# Side-chain substitutions in a minibinder against an N-acetyltransferase

The target is an N-acetyltransferase from Sphaerotilaceae.

Target sequence: MNPPVQHNPDQNRFECSLQGALALCQYRRRDGGVDFVHTEVPEALSGQGVAAAMVRQALEWARSEGLSVRPLCSYVASYMRRHPETQDLLERGA

Starting binder sequence: SEEVARRFLRAIDALSDEEFEDEESLEGARNFIDDIIAHPRGIAILRAIGRLLRASPDRRRRERVLRLLSENFPEYAPYVLFQ

This is the structural model for those sequences.
Amino acid sequence: MNPPVQHNPDQNRFECSLQGALALCQYRRRDGGVDFVHTEVPEALSGQGVAAAMVRQALEWARSEGLSVRPLCSYVASYMRRHPETQDLLERGA
Amino acid sequence: SEEVARRFLRAIDALSDEEFEDEESLEGARNFIDDIIAHPRGIAILRAIGRLLRASPDRRRRERVLRLLSENFPEYAPYVLFQ
Repeated sequence: MNPPVQHNPDQNRFECSLQGALALCQYRRRDGGVDFVHTEVPEALSGQGVAAAMVRQALEWARSEGLSVRPLCSYVASYMRRHPETQDLLERGA
Repeated sequence: SEEVARRFLRAIDALSDEEFEDEESLEGARNFIDDIIAHPRGIAILRAIGRLLRASPDRRRRERVLRLLSENFPEYAPYVLFQ
């Protein structure tokens, strides 16, 4: 079953609210780009696949918006290294 | 915490040999590691997994976990190996 990931653009994050707990993937927009700055899955939601689901949807959104990505949080950086199909989103030269 | 580490190990134990070799069946275990890595205390949880593996006589469990981490999360495998 897929975790219920929602995009909350007013709070600049992707999120998953389950069982009274909140997982999130926080970003900041820049001109033509997006920085992913913090990803967190609380202990209560561990094991349900929420981290991968949030980041997958966040990167799909960035692609649909034509945004280049700077993975400033370590989880998104690791995710993109392990998923080569996402690497074309990386902002070149930084 | 150690509770999340034990839940992960139970999930690994529940996989048959056939399931552990099947990419779709293993996806849940990889997603569990993703959640651990994204946890605020994720490194501590990985170290707890390592301690539980070292304390356990179950060589099959240990080999499965180390193989999963080495093949799918190589930058995180040291946190489990050196406990």

All structures and binding effects described here are computed, not measured.

## 1. H39S and N72Y

Binder His39, in a loop, rests against target Glu43, while Asn72 in binder helix 5 grazes target Arg82. The variant scores above the starting sequence and becomes the working design.

Ser39 and Tyr72 touch the target only lightly. Target Glu43 gains contact with binder Ile45 and loses a hydrogen bond from binder Ser1. The smaller serine may let its neighbors settle closer, though neither substitution is tested alone.

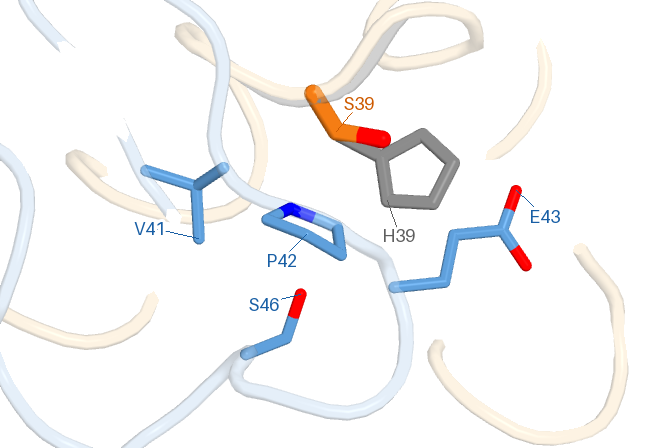
H39S beside Val41, Pro42, Glu43 and Ser46, with the old side chain gray, the new one orange and these target residues blue. Throughout, dashed lines are the polar contacts of just the one model drawn; the text goes by what most predictions agree on, which may be fewer bonds.

## 2. F32R and D35Y

In binder helix 3, Phe32 lies against target Ser46 and Gly47, and Asp35 hydrogen-bonds to the target backbone from Gly47 through Ala51. The calculation strongly disfavors the variant.

No reliable binding arrangement emerges. A carboxylate suits the backbone NH groups exposed where a loop enters a helix, and tyrosine probably cannot fit there. Losing Phe32 may also contribute.

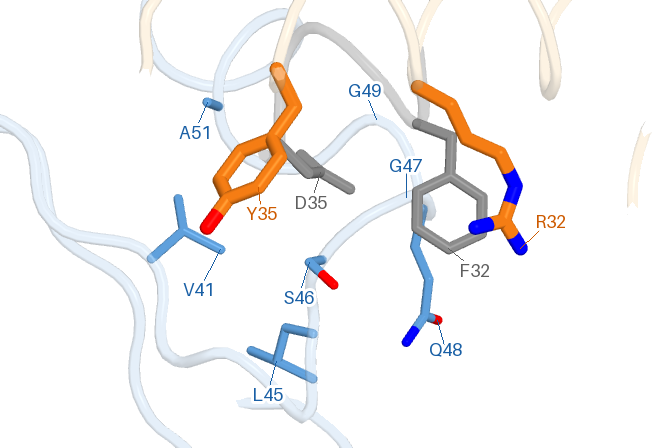
D35Y and F32R near target Val41, Leu45 through Gly49, and Ala51.

## 3. D34Y and Y76Q

Binder Asp34, in helix 3, touches target Ala52, hydrogen-bonds to target Tyr75 and forms a salt bridge with target Arg82. Tyr76 in binder helix 6 hydrogen-bonds to target Ser78. The variant scores far below the working design.

The binder cannot be placed with confidence. Exchanging a compact charge partner for a bulky neutral ring is a plausible cause, although Y76Q may share responsibility.

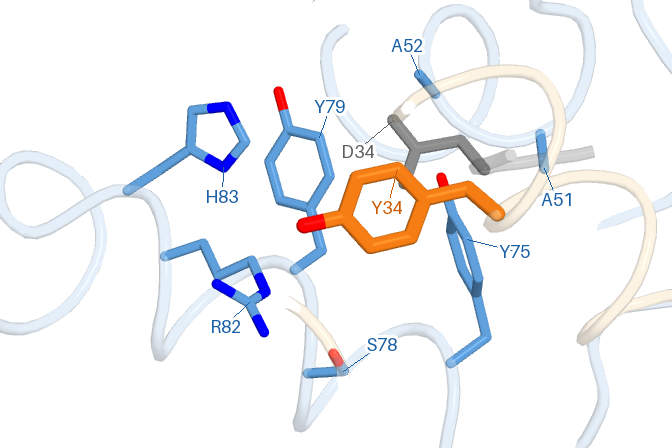
D34Y amid target Ala52, Tyr75, Tyr79 and Arg82.

## 4. D35N and A38G

Binder Asp35 engages the target's glycine-rich loop. Ala38, also in binder helix 3, nestles against target Val41 and Tyr75, sharing a backbone hydrogen bond with the valine. These substitutions are predicted to impair binding severely.

The modelled complex is uncertain. Asparagine keeps aspartate's size but lacks its charge, while glycine removes a methyl group and tends to loosen helices. Either could explain the loss.

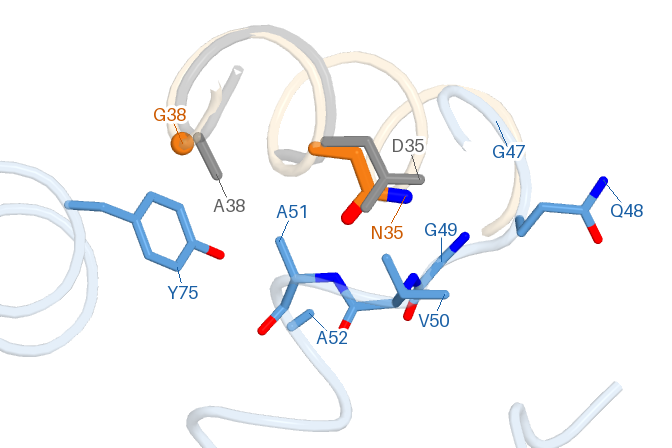
D35N and A38G, overlaid on the earlier design's pose, with target Gly47 through Ala52 and Tyr75.

## 5. I33F and F73G

Ile33 in binder helix 3 has no persistent target contact, whereas binder Phe73, in a loop, leans on target Arg82. The calculation favors this variant, and both substitutions join the working design.

Neither new residue steadily touches the target. However, binder Ser39 now hydrogen-bonds to the backbone of target Val41, and binder Tyr72 settles against Arg82. Binder Asp34 loses contact with target Ala52, and binder Glu75 its hydrogen bond to target Ser78. The benefit seems indirect, perhaps because removing the Phe73 ring makes room for Tyr72.

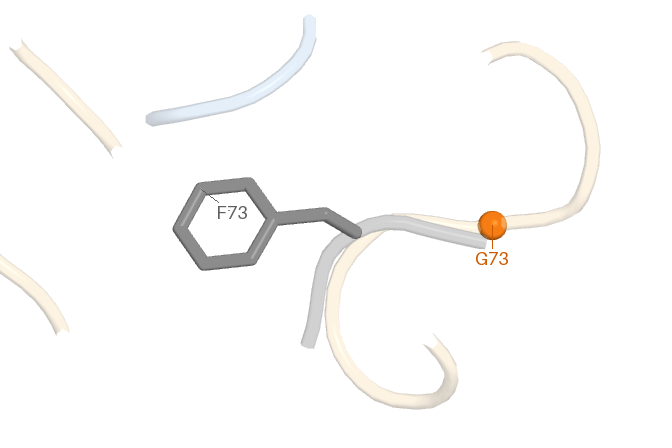
F73G, with the old binder overlaid on the new pose and no target residue near enough to draw.

## 6. N31L and Y72Q

Asn31 in binder helix 3 skims target Gly49 and Ala52, and binder Tyr72 lies against target Arg82. The variant scores below the working design.

Leu31 remains peripheral, while Gln72 makes backbone-mediated hydrogen bonds with target Ser78 and Arg82. These may be a poor exchange for an aromatic face against arginine.

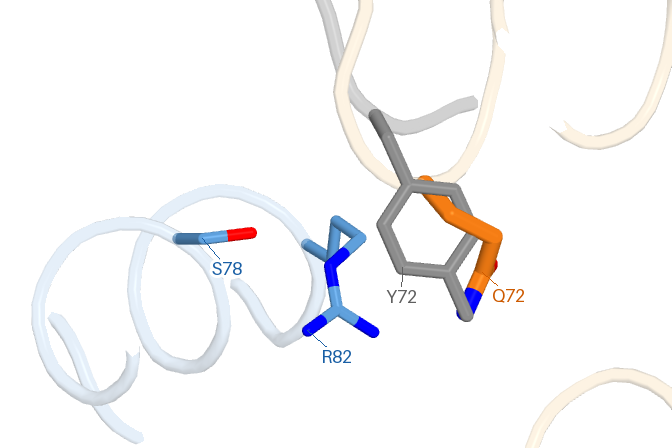
Y72Q beside target Ser78 and Arg82.

## 7. E21D and Y72H

Glu21 in binder helix 2 makes no lasting target contact, while binder Tyr72 meets target Arg82. The pair is predicted to impair binding.

Asp21 stays uninvolved. His72 retains the Arg82 contact and adds hydrogen bonds with target Ser78 and Arg81, but binder Ile37 parts from target Tyr75. The added bonds may come at the expense of nonpolar contact nearby.

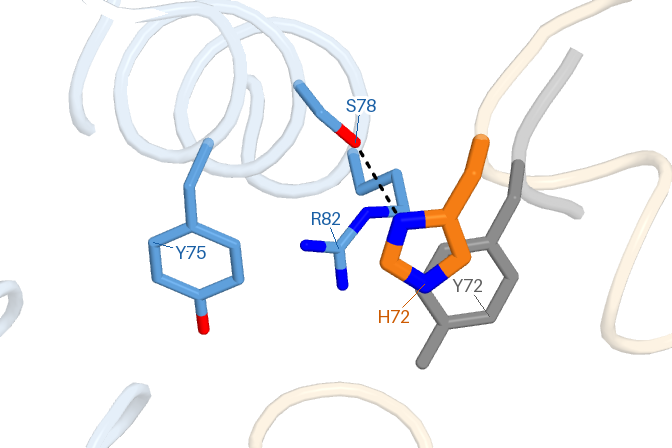
Y72H with target Tyr75, Ser78 and Arg82.

## 8. R41K and Y72F

Binder Arg41, in a loop, lies along target Glu43 and forms a salt bridge with it. Binder Tyr72 rests on target Arg82. The variant is strongly disfavored.

Both new residues still touch their partners, but Lys41 makes no salt bridge. Lysine may lack the reach and geometry of arginine here despite its equal charge. A cost from losing the tyrosine hydroxyl cannot be excluded.

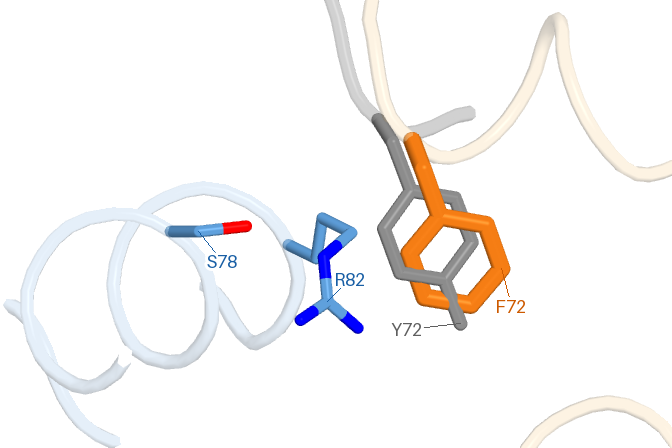
Y72F next to target Ser78 and Arg82.

## 9. R7E and F32W

Arg7 in binder helix 1 hydrogen-bonds to the backbone of target Ser46, and binder Phe32 covers target Ser46 and Gly47. Predicted binding is greatly impaired.

Trp32 preserves the ring's contacts and binder Asn31 closes on target Gly49, but Glu7 disengages. Glutamate cannot donate a hydrogen bond to a backbone carbonyl, which probably matters, though tryptophan's bulk could too.

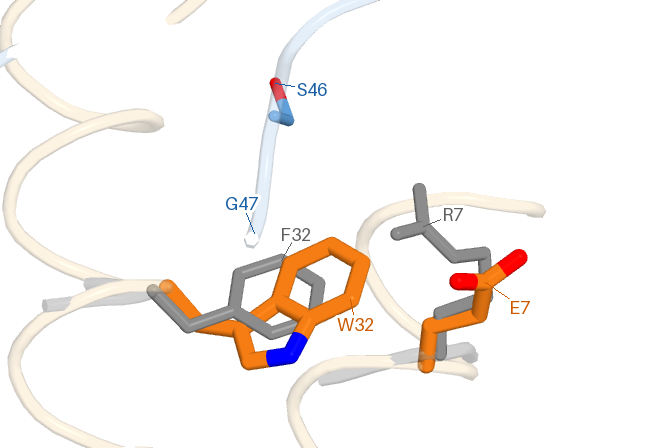
F32W and R7E near target Ser46 and Gly47.

## 10. D34Y and Y72Q

Binder Asp34 and Tyr72 both meet target Arg82, and Asp34 also hydrogen-bonds to target Tyr75. This combination scores far below the working design.

No dependable pose results. Since the earlier variant containing Y72Q keeps a pose and both containing D34Y lose it, the loss of Asp34 is the likelier cause.

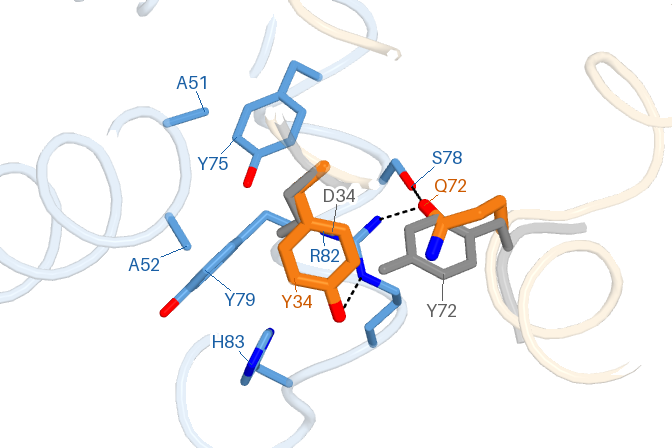
D34Y and Y72Q around target Tyr75, Ser78, Tyr79 and Arg82.

## 11. N31Y and A38M

Binder Asn31 brushes target Gly49 and Ala52, while binder Ala38 sits against target Val41 and Tyr75. The calculation disfavors the pair by a wide margin.

Tyr31 rests on Ala52, and Met38 keeps alanine's contacts while reaching target Thr39. Yet binder Val4, Ile37 and Glu75 lose their respective interactions with target Ser46, Tyr75 and Arg81. The larger side chains may wedge the surfaces apart.

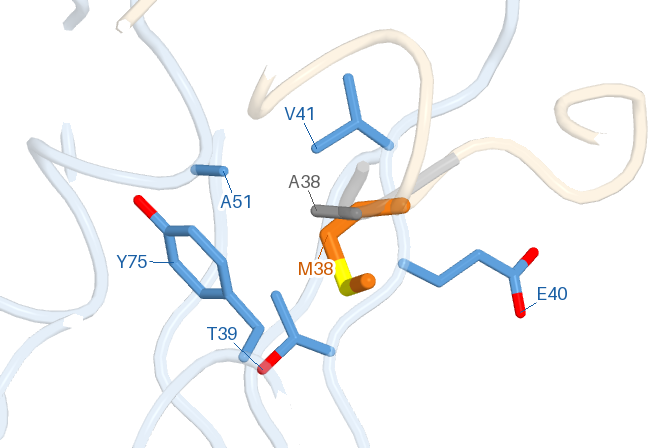
A38M among target Thr39, Val41, Ala51 and Tyr75.

## 12. F32S and E75W

Binder Phe32 covers target Ser46 and Gly47, and Glu75 in binder helix 6 forms a salt bridge with target Arg81. Replacing them is predicted to impair binding sharply.

Ser32 scarcely reaches Gly47, and binder Val4 and Arg7 release Ser46. Trp75 trades the salt bridge for contact with target Ser74, Ala77 and Ser78. These and other new contacts apparently cannot offset an uncovered loop and a missing charge pair.

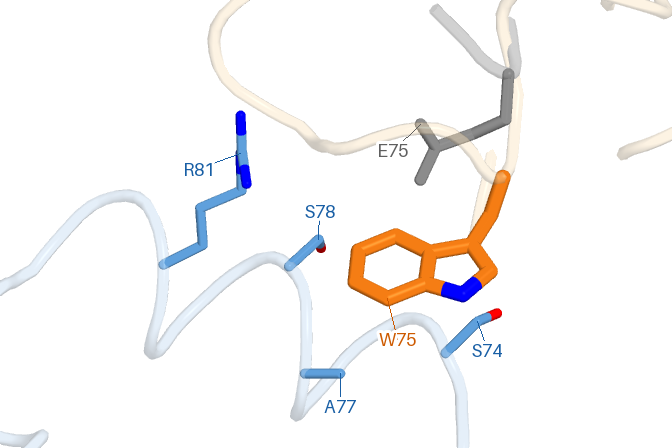
E75W alongside target Ser74, Ala77, Ser78 and Arg81.

## 13. S39F and I45Y

Binder Ser39 hydrogen-bonds to the backbone of target Val41, and Ile45 in binder helix 4 touches target Glu43. The result scores far below the working design.

Phe39 spreads over target Val41, Pro42, Glu43 and Ser46 without serine's hydrogen bond. Tyr45 hydrogen-bonds to Glu43, while binder Arg41 loses both contact and salt bridge with that glutamate. The rings may crowd out better-matched polar partners.

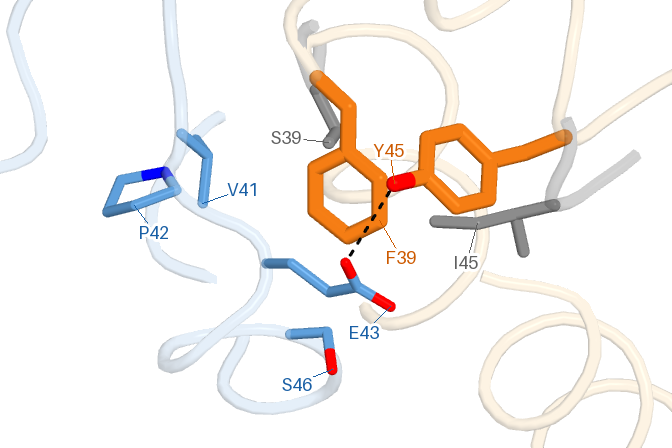
S39F and I45Y near target Val41, Pro42, Glu43 and Ser46.

## 14. D35F and E75W

Binder Asp35 holds the target backbone from Gly47 through Ala51, and binder Glu75 pairs with target Arg81. The variant is heavily disfavored.

Its placement on the target is unresolved. Because the other E75W variant retains a pose, suspicion falls on Phe35, whose ring cannot replace the carboxylate's hydrogen bonds.

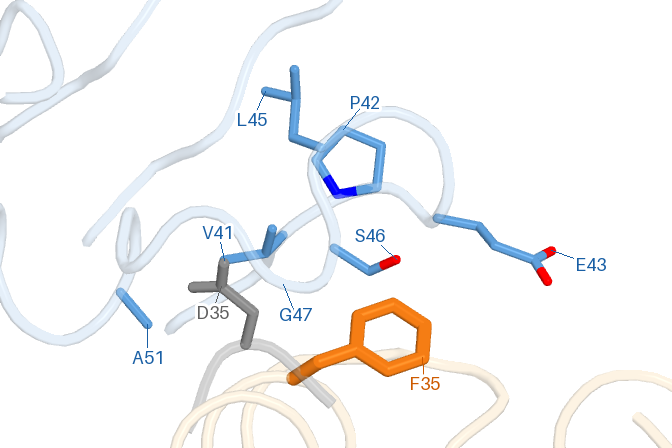
D35F beside target Val41, Leu45, Ser46, Gly47 and Ala51.

## 15. F32M and D34N

Binder Phe32 contacts target Ser46 and Gly47, while binder Asp34 links target Tyr75 and Arg82. The substitutions are predicted to impair binding greatly.

No trustworthy complex is obtained. Neutral asparagine cannot form the salt bridge, and flexible methionine lacks a flat face for the loop, so both may contribute.

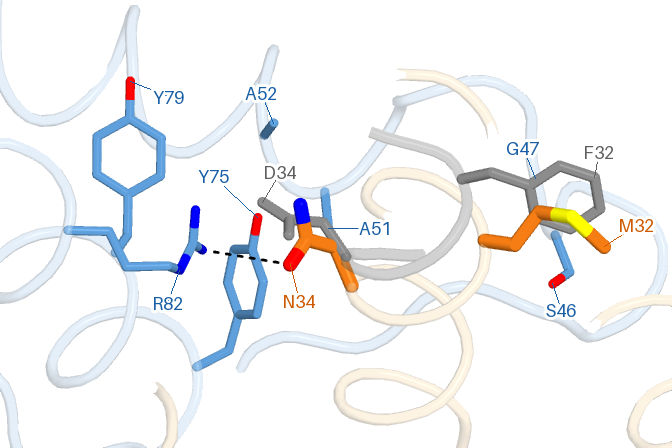
D34N and F32M with target Ser46, Gly47, Tyr75 and Arg82.

## 16. D34E and A38S

Binder Asp34 and Ala38 both touch target Tyr75, and they also engage target Arg82 and Val41, respectively. The variant scores far below the working design.

Glu34 preserves aspartate's interactions, and Ser38 holds Val41 but leaves Tyr75. Binder Val4, Ile37 and Glu75 lose their links to target Ser46, Tyr75 and Arg81. A longer acid or a polar group in alanine's place may shift helix 3 enough to disturb the wider fit.

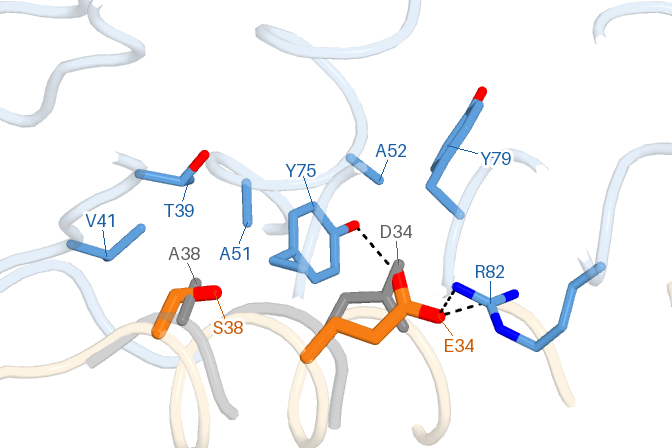
D34E and A38S among target Thr39, Val41, Tyr75 and Arg82.

## What the target wants from a binder

The best design carries H39S, N72Y, I33F and F73G. It scores far above the starting design, and its interface is predicted with confidence.

Final binder sequence: SEEVARRFLRAIDALSDEEFEDEESLEGARNFFDDIIASPRGIAILRAIGRLLRASPDRRRRERVLRLLSEYGPEYAPYVLFQ

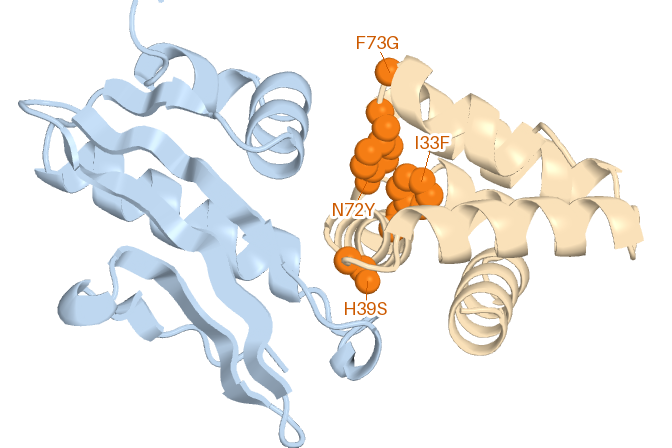
The final complex, with the target pale blue, the binder pale orange and side chains that differ from the start as orange spheres.

Because substitutions come in pairs, preferences at single positions are inferences. The predictions favor an interface built on binder helix 3: Asp35 for the target backbone from Gly47 through Ala51, the short acid Asp34 for target Tyr75 and Arg82, the flat Phe32 over target Ser46 and Gly47, and the small, nonpolar Ala38 against target Val41 and Tyr75.

Around this core, they favor a small hydrogen-bonding residue at binder position 39, and binder Tyr72 against target Arg82, with glycine following it. They also favor keeping binder Arg7 for the target Ser46 backbone, binder Arg41 for target Glu43, and binder Glu75 for target Arg81.

They disfavor variants that neutralize or enlarge the central aspartates, put bulk at binder positions 38 and 39, or trade salt bridges for extra surface contact.